# Designing a minibinder for a calponin-homology domain

The target is the calponin-homology (CH) domain of the *Dictyostelium discoideum* protein DDB_G0272472. The site spans helices near both ends of its sequence and the neighbouring loops, a surface of mixed nonpolar and charged residues.

Target sequence: MKALDVLLQWLKDQTAGYEGVNIKDFTSSWYDGIAYLALVHRFKPSLIGDWKSFPKNDRVANYKLAFSLAEKHLGVTAFIDADDLAQLPSMERLSNITYLSEFFKVMK

Starting minibinder, 89 residues: MSKKIKKKFKEVRKNMKNPEIGYLAIYFLKKYENYDPSFLEELREAYLESPEAALEFLRSHGYEFIAEELDPENIKELVEAIENILKLR

The predicted pose of the binder on its target:
Amino acid sequence: MKALDVLLQWLKDQTAGYEGVNIKDFTSSWYDGIAYLALVHRFKPSLIGDWKSFPKNDRVANYKLAFSLAEKHLGVTAFIDADDLAQLPSMERLSNITYLSEFFKVMK
Amino acid sequence: MSKKIKKKFKEVRKNMKNPEIGYLAIYFLKKYENYDPSFLEELREAYLESPEAALEFLRSHGYEFIAEELDPENIKELVEAIENILKLR
Repeated sequence: MKALDVLLQWLKDQTAGYEGVNIKDFTSSWYDGIAYLALVHRFKPSLIGDWKSFPKNDRVANYKLAFSLAEKHLGVTAFIDADDLAQLPSMERLSNITYLSEFFKVMK
Repeated sequence: MSKKIKKKFKEVRKNMKNPEIGYLAIYFLKKYENYDPSFLEELREAYLESPEAALEFLRSHGYEFIAEELDPENIKELVEAIENILKLR
């Protein structure tokens, strides 16, 4: 089994049950920024609060909040510029794998 | 990231075959530059032996996910990007 298959399955497992999140890849599934918020919530729900009522409709705001909370509270290095991401049609695969592997290291 | 480093980062990315490697360089710099700069030097030294040695260095230091996505050209670009950004400081 490839290491990335393990990472992808882990991401699916961690976000299972989160309304609005359906992880299928390392690119398009992350476009709206909601999946990052789900990972943060999975780690410590109080950082986000009630998932259903939390506003998630602004992708740039989702990126900025998730990256900030993950850096402060999980120690996940924030290296991707959220405003640059807003100008892309999807996440860059390598950048996202790098970022998500940090979650894997600190949450497993 | 300072305004000067942001400007150089844009210049470095512009000339890369794989612009995604630019963000990876920033990642390693942010993580190790002040905390464990010997990591960056060891990565460079491994690359100078061979691209394959650099990939094995990454795998042995907890970066197997990243190493799985890289090839010798990508690792060359990574090492060069790190060095180019460091020269600005």

Every structure and binding outcome here is a computer prediction, and none comes from an experiment.

The binder approaches mainly with helices 2 and 5. Each trial makes replacements in the baseline, the best design so far, and is compared with it. Replaced residues always belong to the binder.

## Binder helices 2 and 5

What happens with E20→H and I26→Y in helix 2, plus E68→W in helix 5? Predicted affinity falls sharply. H20 still touches target E92, but loses the glutamate's hydrogen bonds to the backbone of target R93 and L94. W68 likewise gives up hydrogen bonds to the backbone of target A3 and L4. Y26 gains packing against target F79, apparently too little to compensate, and the starting design remains the baseline.

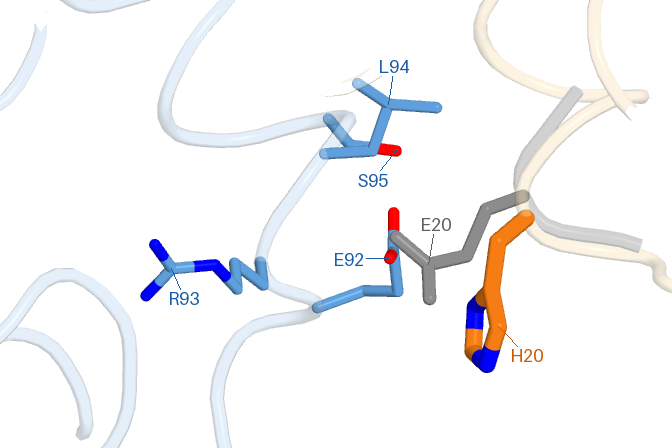
E20→H near target E92, R93, L94 and S95, with the old side chain gray, the new one orange and target residues blue. Throughout, dashed lines are the polar contacts of just the one model drawn; some don't hold up in repeat predictions, and the text doesn't count them.

How does the design fare with Y63→D in a loop and F65→T in helix 5? Its predicted affinity falls. D63 forms a salt bridge with target K105. However, F65 lay among target A3, L4, L7, S101 and F104, and the small, polar threonine only grazes that patch. Lost nonpolar packing probably outweighs the new charge pair.

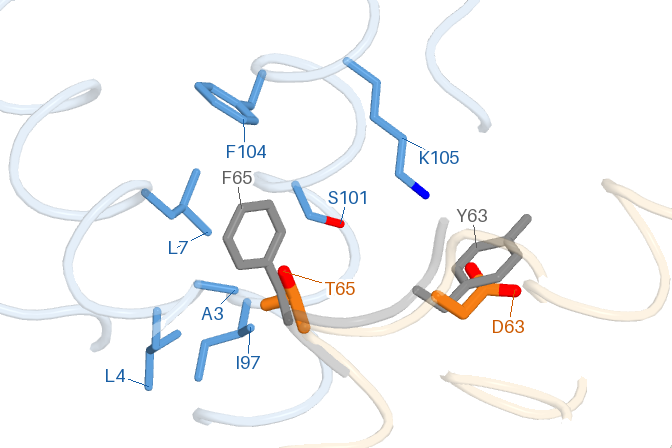
F65→T and Y63→D with target A3, L4, L7, F104 and K105.

What about F65→Q and E69→L in helix 5, with L70→Q just beyond it? There is a large fall in predicted affinity. The binder can no longer be placed reliably, so its new contacts are unknown. The replacements remove the F65 ring, the charge that paired with target R93 and the leucine that touched target L94, and their effects cannot be separated.

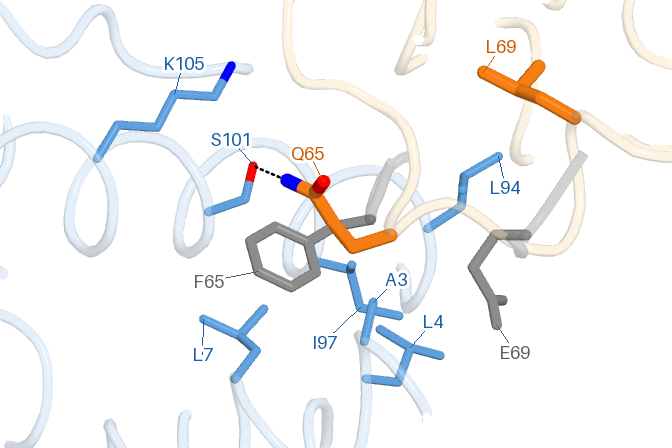
F65→Q and E69→L with target L4, L7, L94 and I97.

What follows from Y27→M and K30→L, both in helix 2? Predicted affinity drops. Y27 rested against target T77, F79, T98 and E102 and hydrogen-bonded to E102, whereas methionine reaches only F79 and T98. L30 keeps the packing on target T77 and F79 but loses a hydrogen bond to the backbone of A78. A flexible chain at position 27 may cover this surface less well than a flat ring.

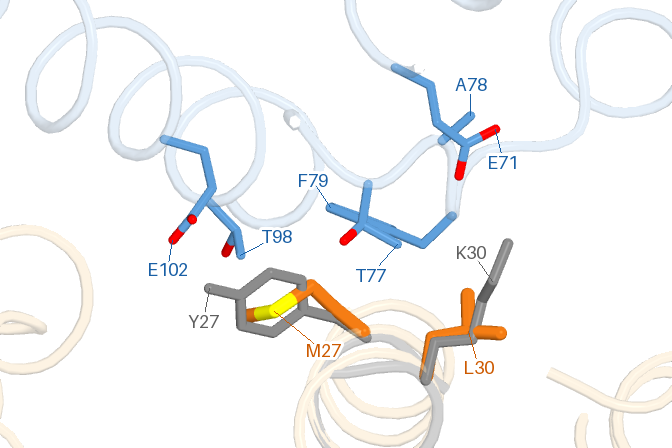
Y27→M and K30→L with target T77, A78, F79, T98 and E102.

## Around target E92, R93 and K105

Where do E20→A and Y23→R, early in helix 2, take the design? Predicted affinity rises, and both enter the baseline. A20 gives up the glutamate's hydrogen bonds, but stays against target E92 and L94 without putting a negative charge beside E92. R23 keeps the tyrosine's packing on target F79 and I80, and trades a hydrogen bond to D84 for a salt bridge with E92 and a hydrogen bond to S95. Binder R13 meanwhile switches from target E92 to D84. Better charge matching is a plausible cause, though neither replacement is tested alone.

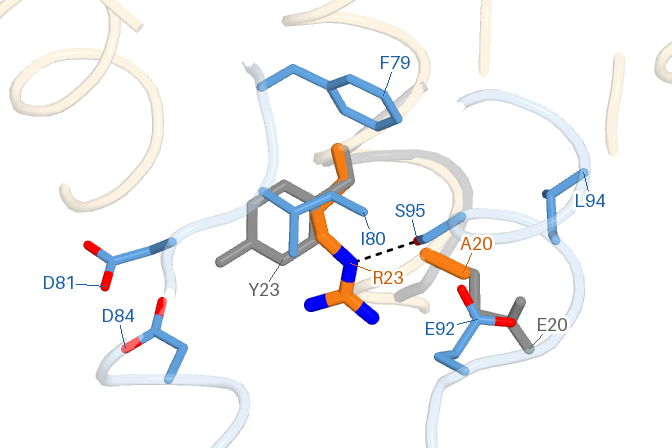
Y23→R and E20→A with target F79, I80, D84, E92, L94 and S95.

What do M1→W at the binder's N-terminus and E69→Q in helix 5 do? They lower predicted affinity. Position 1 has no lasting contact with the target in either form. Q69 still touches target L94 and I97 but loses the salt bridge with R93, and neighbouring binder E68 loosens its hold on target A3 and L4. The cost may lie in this wider disturbance more than in the charge itself.

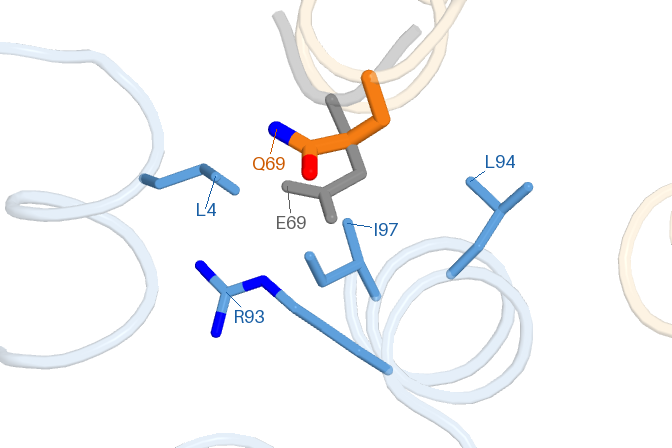
E69→Q with target L4, R93, L94 and I97.

How do Y63→F in the loop and E64→Q in helix 5 compare with the baseline? Predicted affinity is about the same, and neither is kept. Before and after, position 63 only brushes target K105 and position 64 only brushes target A3. Such marginal contacts probably make little use of the hydroxyl or the charge.

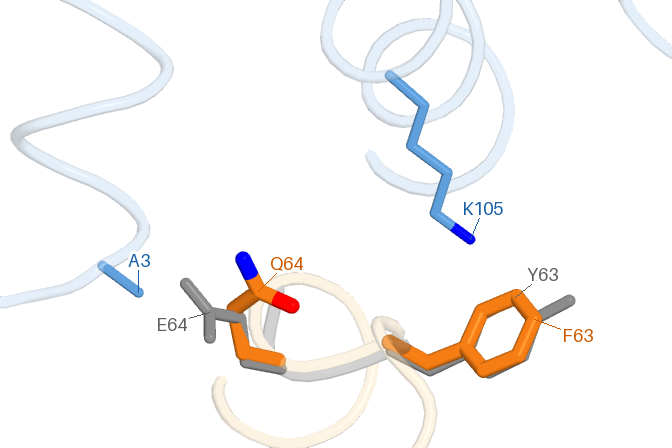
Y63→F and E64→Q with target A3 and K105.

What comes of combining L24→Y in helix 2, G62→A in the loop and I66→T in helix 5? Predicted affinity falls steeply, and no dependable arrangement of the complex emerges. Binder L24 and I66 both leaned on target T98, while the G62 backbone hydrogen-bonded to target K105. Tyrosine might crowd this meeting of helices and threonine offers less nonpolar surface, but there are no new contacts to confirm either idea.

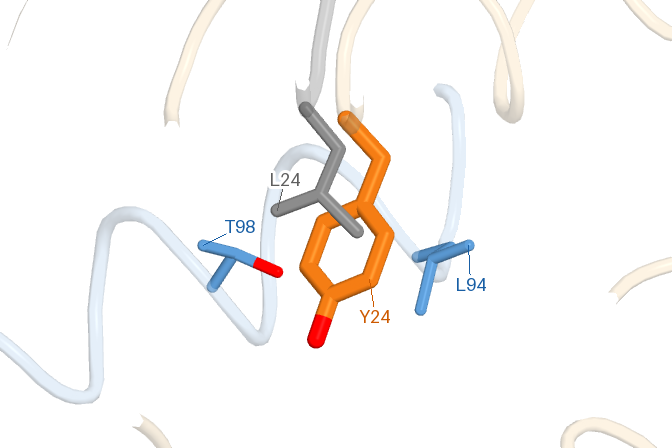
L24→Y with target L94 and T98.

## The surface around target F79

What is the effect of K30→L in helix 2 with N74→D in helix 6? Predicted affinity holds roughly steady, so the baseline stays. K30 had a salt bridge with target E71 and a hydrogen bond to the backbone of A78. Leucine loses these but lies against target T77 and F79, perhaps an even exchange. Position 74 makes no stable contact. This suggests that Y27→M was the costlier half of the earlier pair.

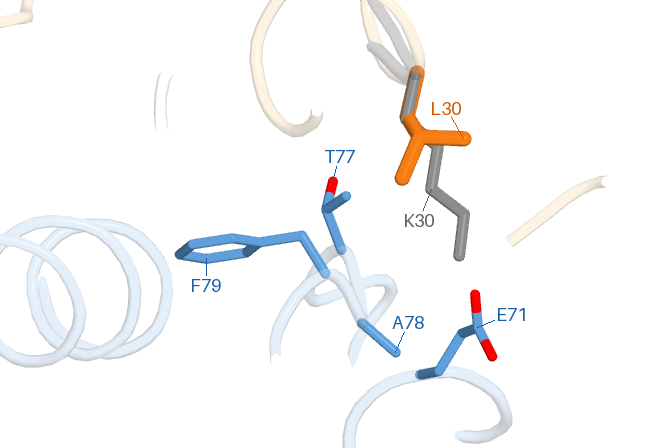
K30→L with target E71, T77, A78 and F79.

How does the binder respond to Y27→W in helix 2 and G62→K in the loop? Its predicted affinity falls. W27 still covers target F79, T98 and E102 and hydrogen-bonds to the backbone of T77, while K62 keeps the backbone bond to target K105. Farther off, binder R23 loses contact with target F79 and S95, and binder R13 loses its bridge to target D84. Either the larger ring or the loss of glycine may shift how the binder sits.

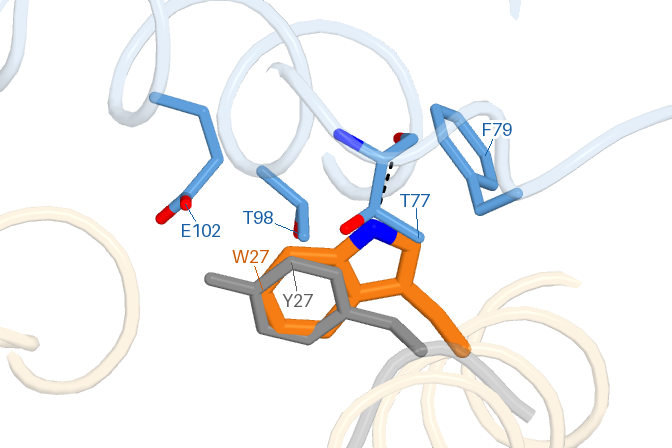
Y27→W with target T77, F79, T98 and E102.

What if I26→Y and K31→L in helix 2 accompany Y63→E in the loop? The result is lower predicted affinity. Y26 gains packing on target F79, but L31 forfeits the lysine's salt bridge with target E102 and hardly reaches the surface. E63 pairs with target K105 while also coming close to E102. That acidic target residue thus loses a positive partner and gains a negative neighbour, a likely penalty.

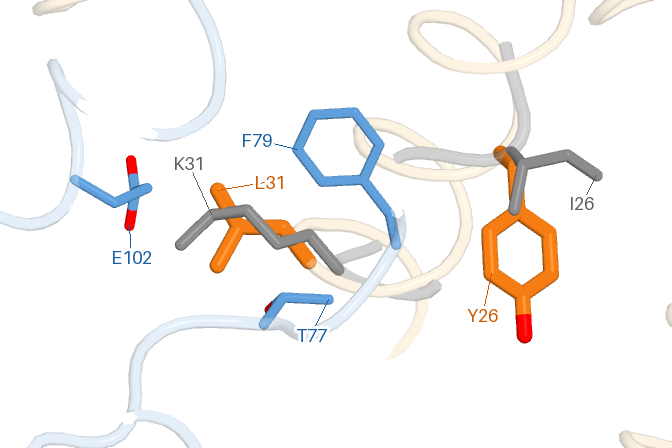
K31→L and I26→Y with target T77, F79 and E102.

What do R23→E in helix 2, G62→Y in the loop and E64→D in helix 5 bring? Predicted affinity falls a long way. E23 only skims target F79, I80 and S95, and a negative side chain cannot replace arginine's salt bridge with target E92. Y62 retains the backbone bond to target K105, and D64 loses a faint contact with target A3. The charge reversal is the most visible suspect, though losing glycine may contribute.

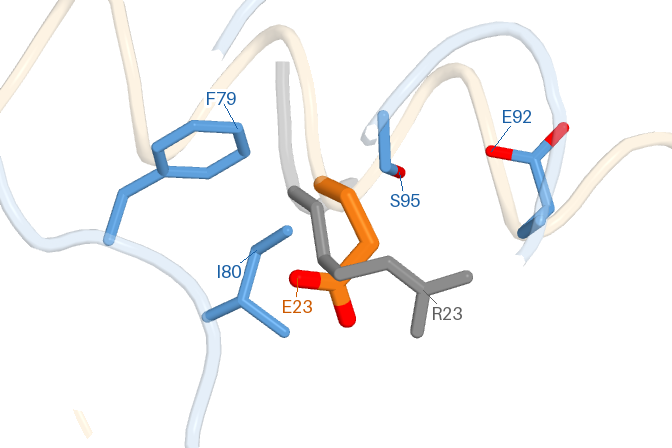
R23→E with target F79, I80, E92 and S95.

## Target L94 and the N-terminal patch

How do A20→P in helix 2 and L70→F in the loop after helix 5 turn out? They cause a large drop in predicted affinity. P20 touches target E92 but no longer L94. Binder E69 also moves off target L94, although F70 touches it as leucine did. Proline restricts the backbone and lacks an amide hydrogen, so it may distort this end of the helix, but the modest contact changes do not explain so large a fall.

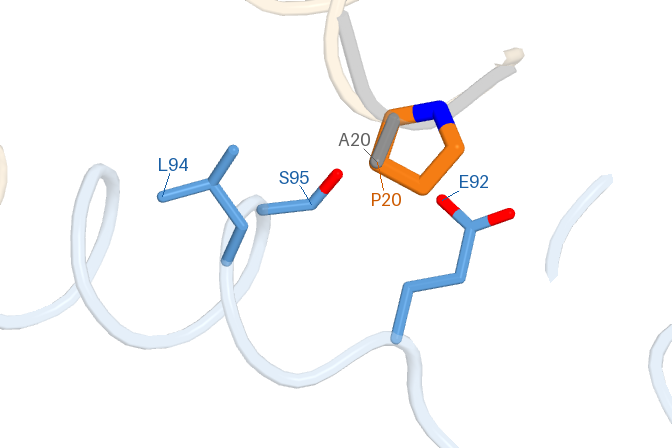
A20→P with target E92, L94 and S95.

What results from R23→Y in helix 2 alongside F65→M and E68→D in helix 5? Predicted affinity goes down. Y23 recovers its hydrogen bond to target D84 but lacks arginine's links to E92 and S95. M65 keeps most of the ring's partners, missing target S101, and the shorter D68 lets go of target K2, A3 and L4. Any of these losses could contribute.

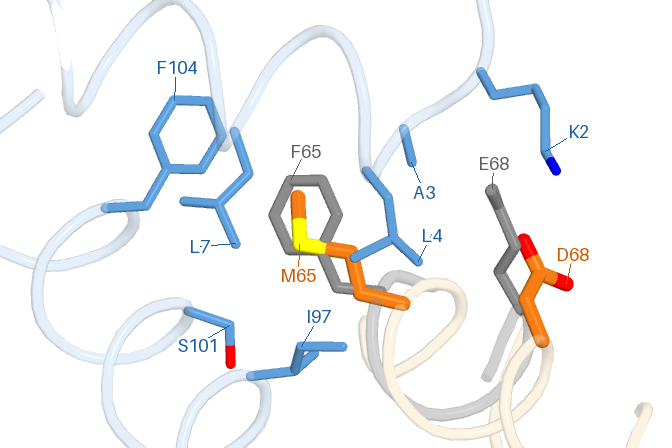
F65→M and E68→D with target K2, A3, L4, L7, S101 and F104.

And A20→N in helix 2 with G62→Q in the loop? Predicted affinity falls markedly. N20 gains a hydrogen bond to target E92 but leaves L94, and binder R13 loses its salt bridge with target D84. Q62 preserves the backbone bond to target K105. Glycine can adopt backbone angles that other residues resist, so replacing it may carry a cost that contacts do not show.

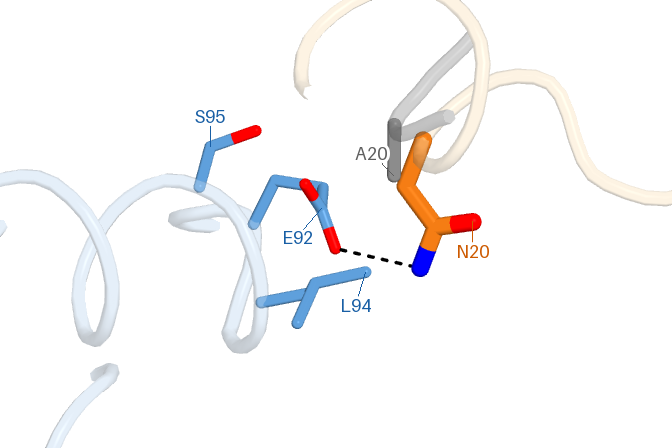
A20→N with target E92, L94 and S95.

## Across the site, from target F79 to L4

What becomes of the design with A20→M and Y27→L in helix 2, plus E68→Q in helix 5? It suffers a steep fall in predicted affinity. M20 keeps alanine's partners, but L27 holds only target T77 and F79, losing T98 and E102. Binder L24 also parts from target T98, and Q68 retains only target L4. As with methionine at 27, a side chain without a ring seems unable to span this surface, though the other replacements may share the blame.

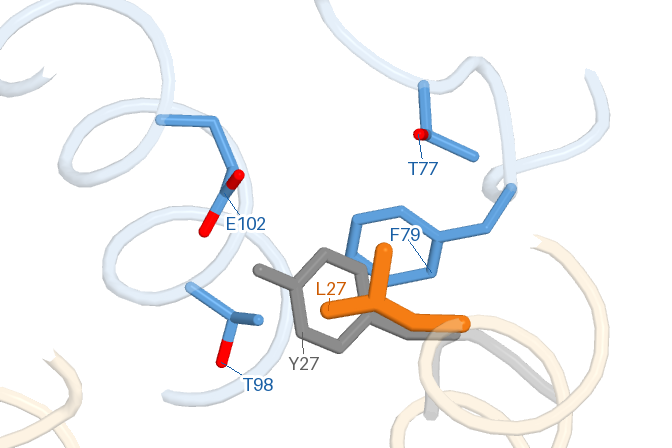
Y27→L with target T77, F79, T98 and E102.

What happens with Y27→F and K30→L in helix 2 and E69→A in helix 5? Predicted affinity rises, and all three join the baseline. F27 loses the hydrogen bond to target E102 yet still spans T77, F79, T98 and E102, suggesting that the ring matters more than the hydroxyl. L30 lies beside it on target T77 and F79. A69 touches only target I97, so the bridge to R93 is dispensable here. Binder L70 also leaves target L94, and binder K31 nears the like-charged target K105. Burying fewer polar groups may explain the gain, but no single replacement can claim it.

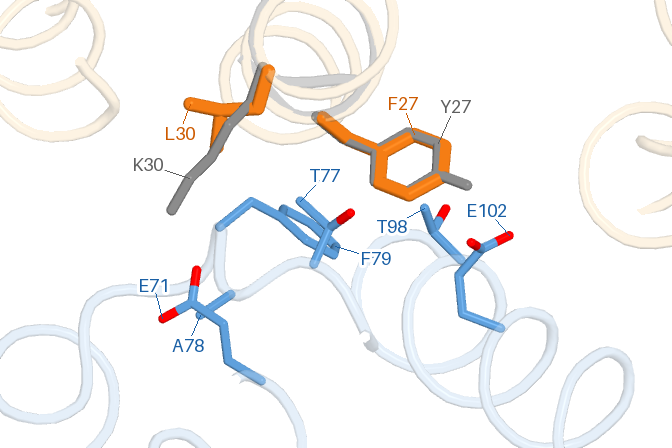
Y27→F and K30→L with target E71, T77, F79, T98 and E102.

How do I26→L in helix 2, E68→D in helix 5 and N74→D in helix 6 fare? Predicted affinity barely moves, and they are not carried forward. L26 settles onto target F79, and binder L70 regains target L94. D68 still touches target L4 but loses the hydrogen bonds to the backbone of A3 and L4, while D74 has no lasting contact. The gains and losses may cancel.

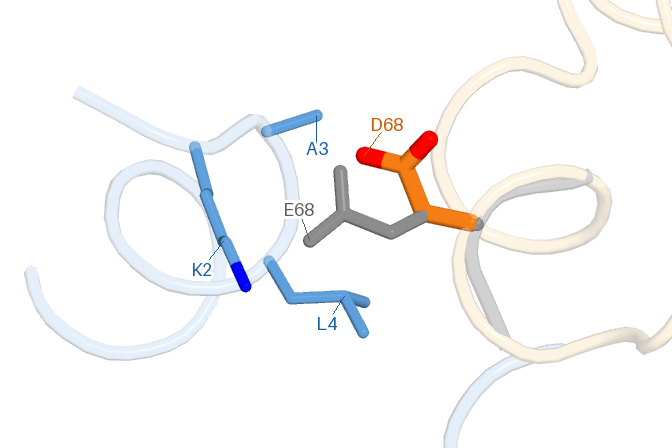
E68→D with target K2, A3 and L4.

## The whole interface

The best design carries E20→A, Y23→R, Y27→F, K30→L and E69→A. Its predicted affinity is far above that of the start, and its interface is modelled with confidence.

Final sequence: MSKKIKKKFKEVRKNMKNPAIGRLAIFFLLKYENYDPSFLEELREAYLESPEAALEFLRSHGYEFIAEALDPENIKELVEAIENILKLR

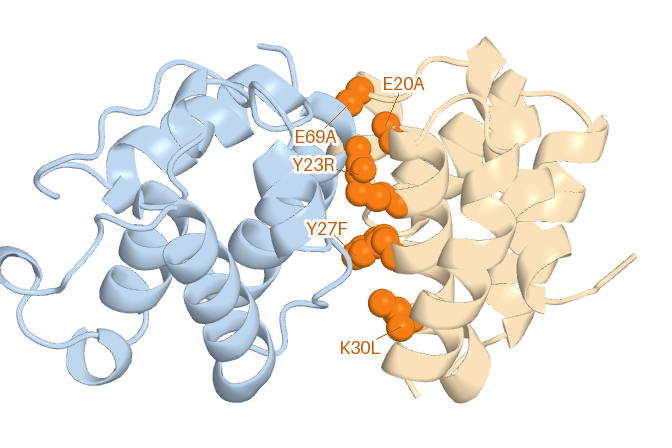
The final complex, with the target pale blue, the binder pale orange and side chains that differ from the start as orange spheres.

Because replacements came in groups, the preferences at each position are inferences. On helix 2, the predictions favor a small, neutral alanine at 20 beside target E92 and L94, and arginine at 23 to lie along target F79 and I80 while pairing with E92. Position 27 suits a six-membered aromatic ring reaching from target T77 and F79 to T98 and E102. Position 30 accepts leucine or lysine, and lysine at 31 supplies a partner for target E102.

Across the site, they favor glycine at 62, phenylalanine at 65 against target L4, L7 and F104, and aliphatic side chains at 24 and 66 against target T98. Glutamate at 68 reaches the backbone of target A3 and L4, though aspartate is tolerated in one combination, and alanine suffices at 69.

The predictions discourage negative charge near target E92, a polar residue in place of F65, tryptophan or a ringless side chain at 27, proline or larger residues in place of A20, and added side chains at 62.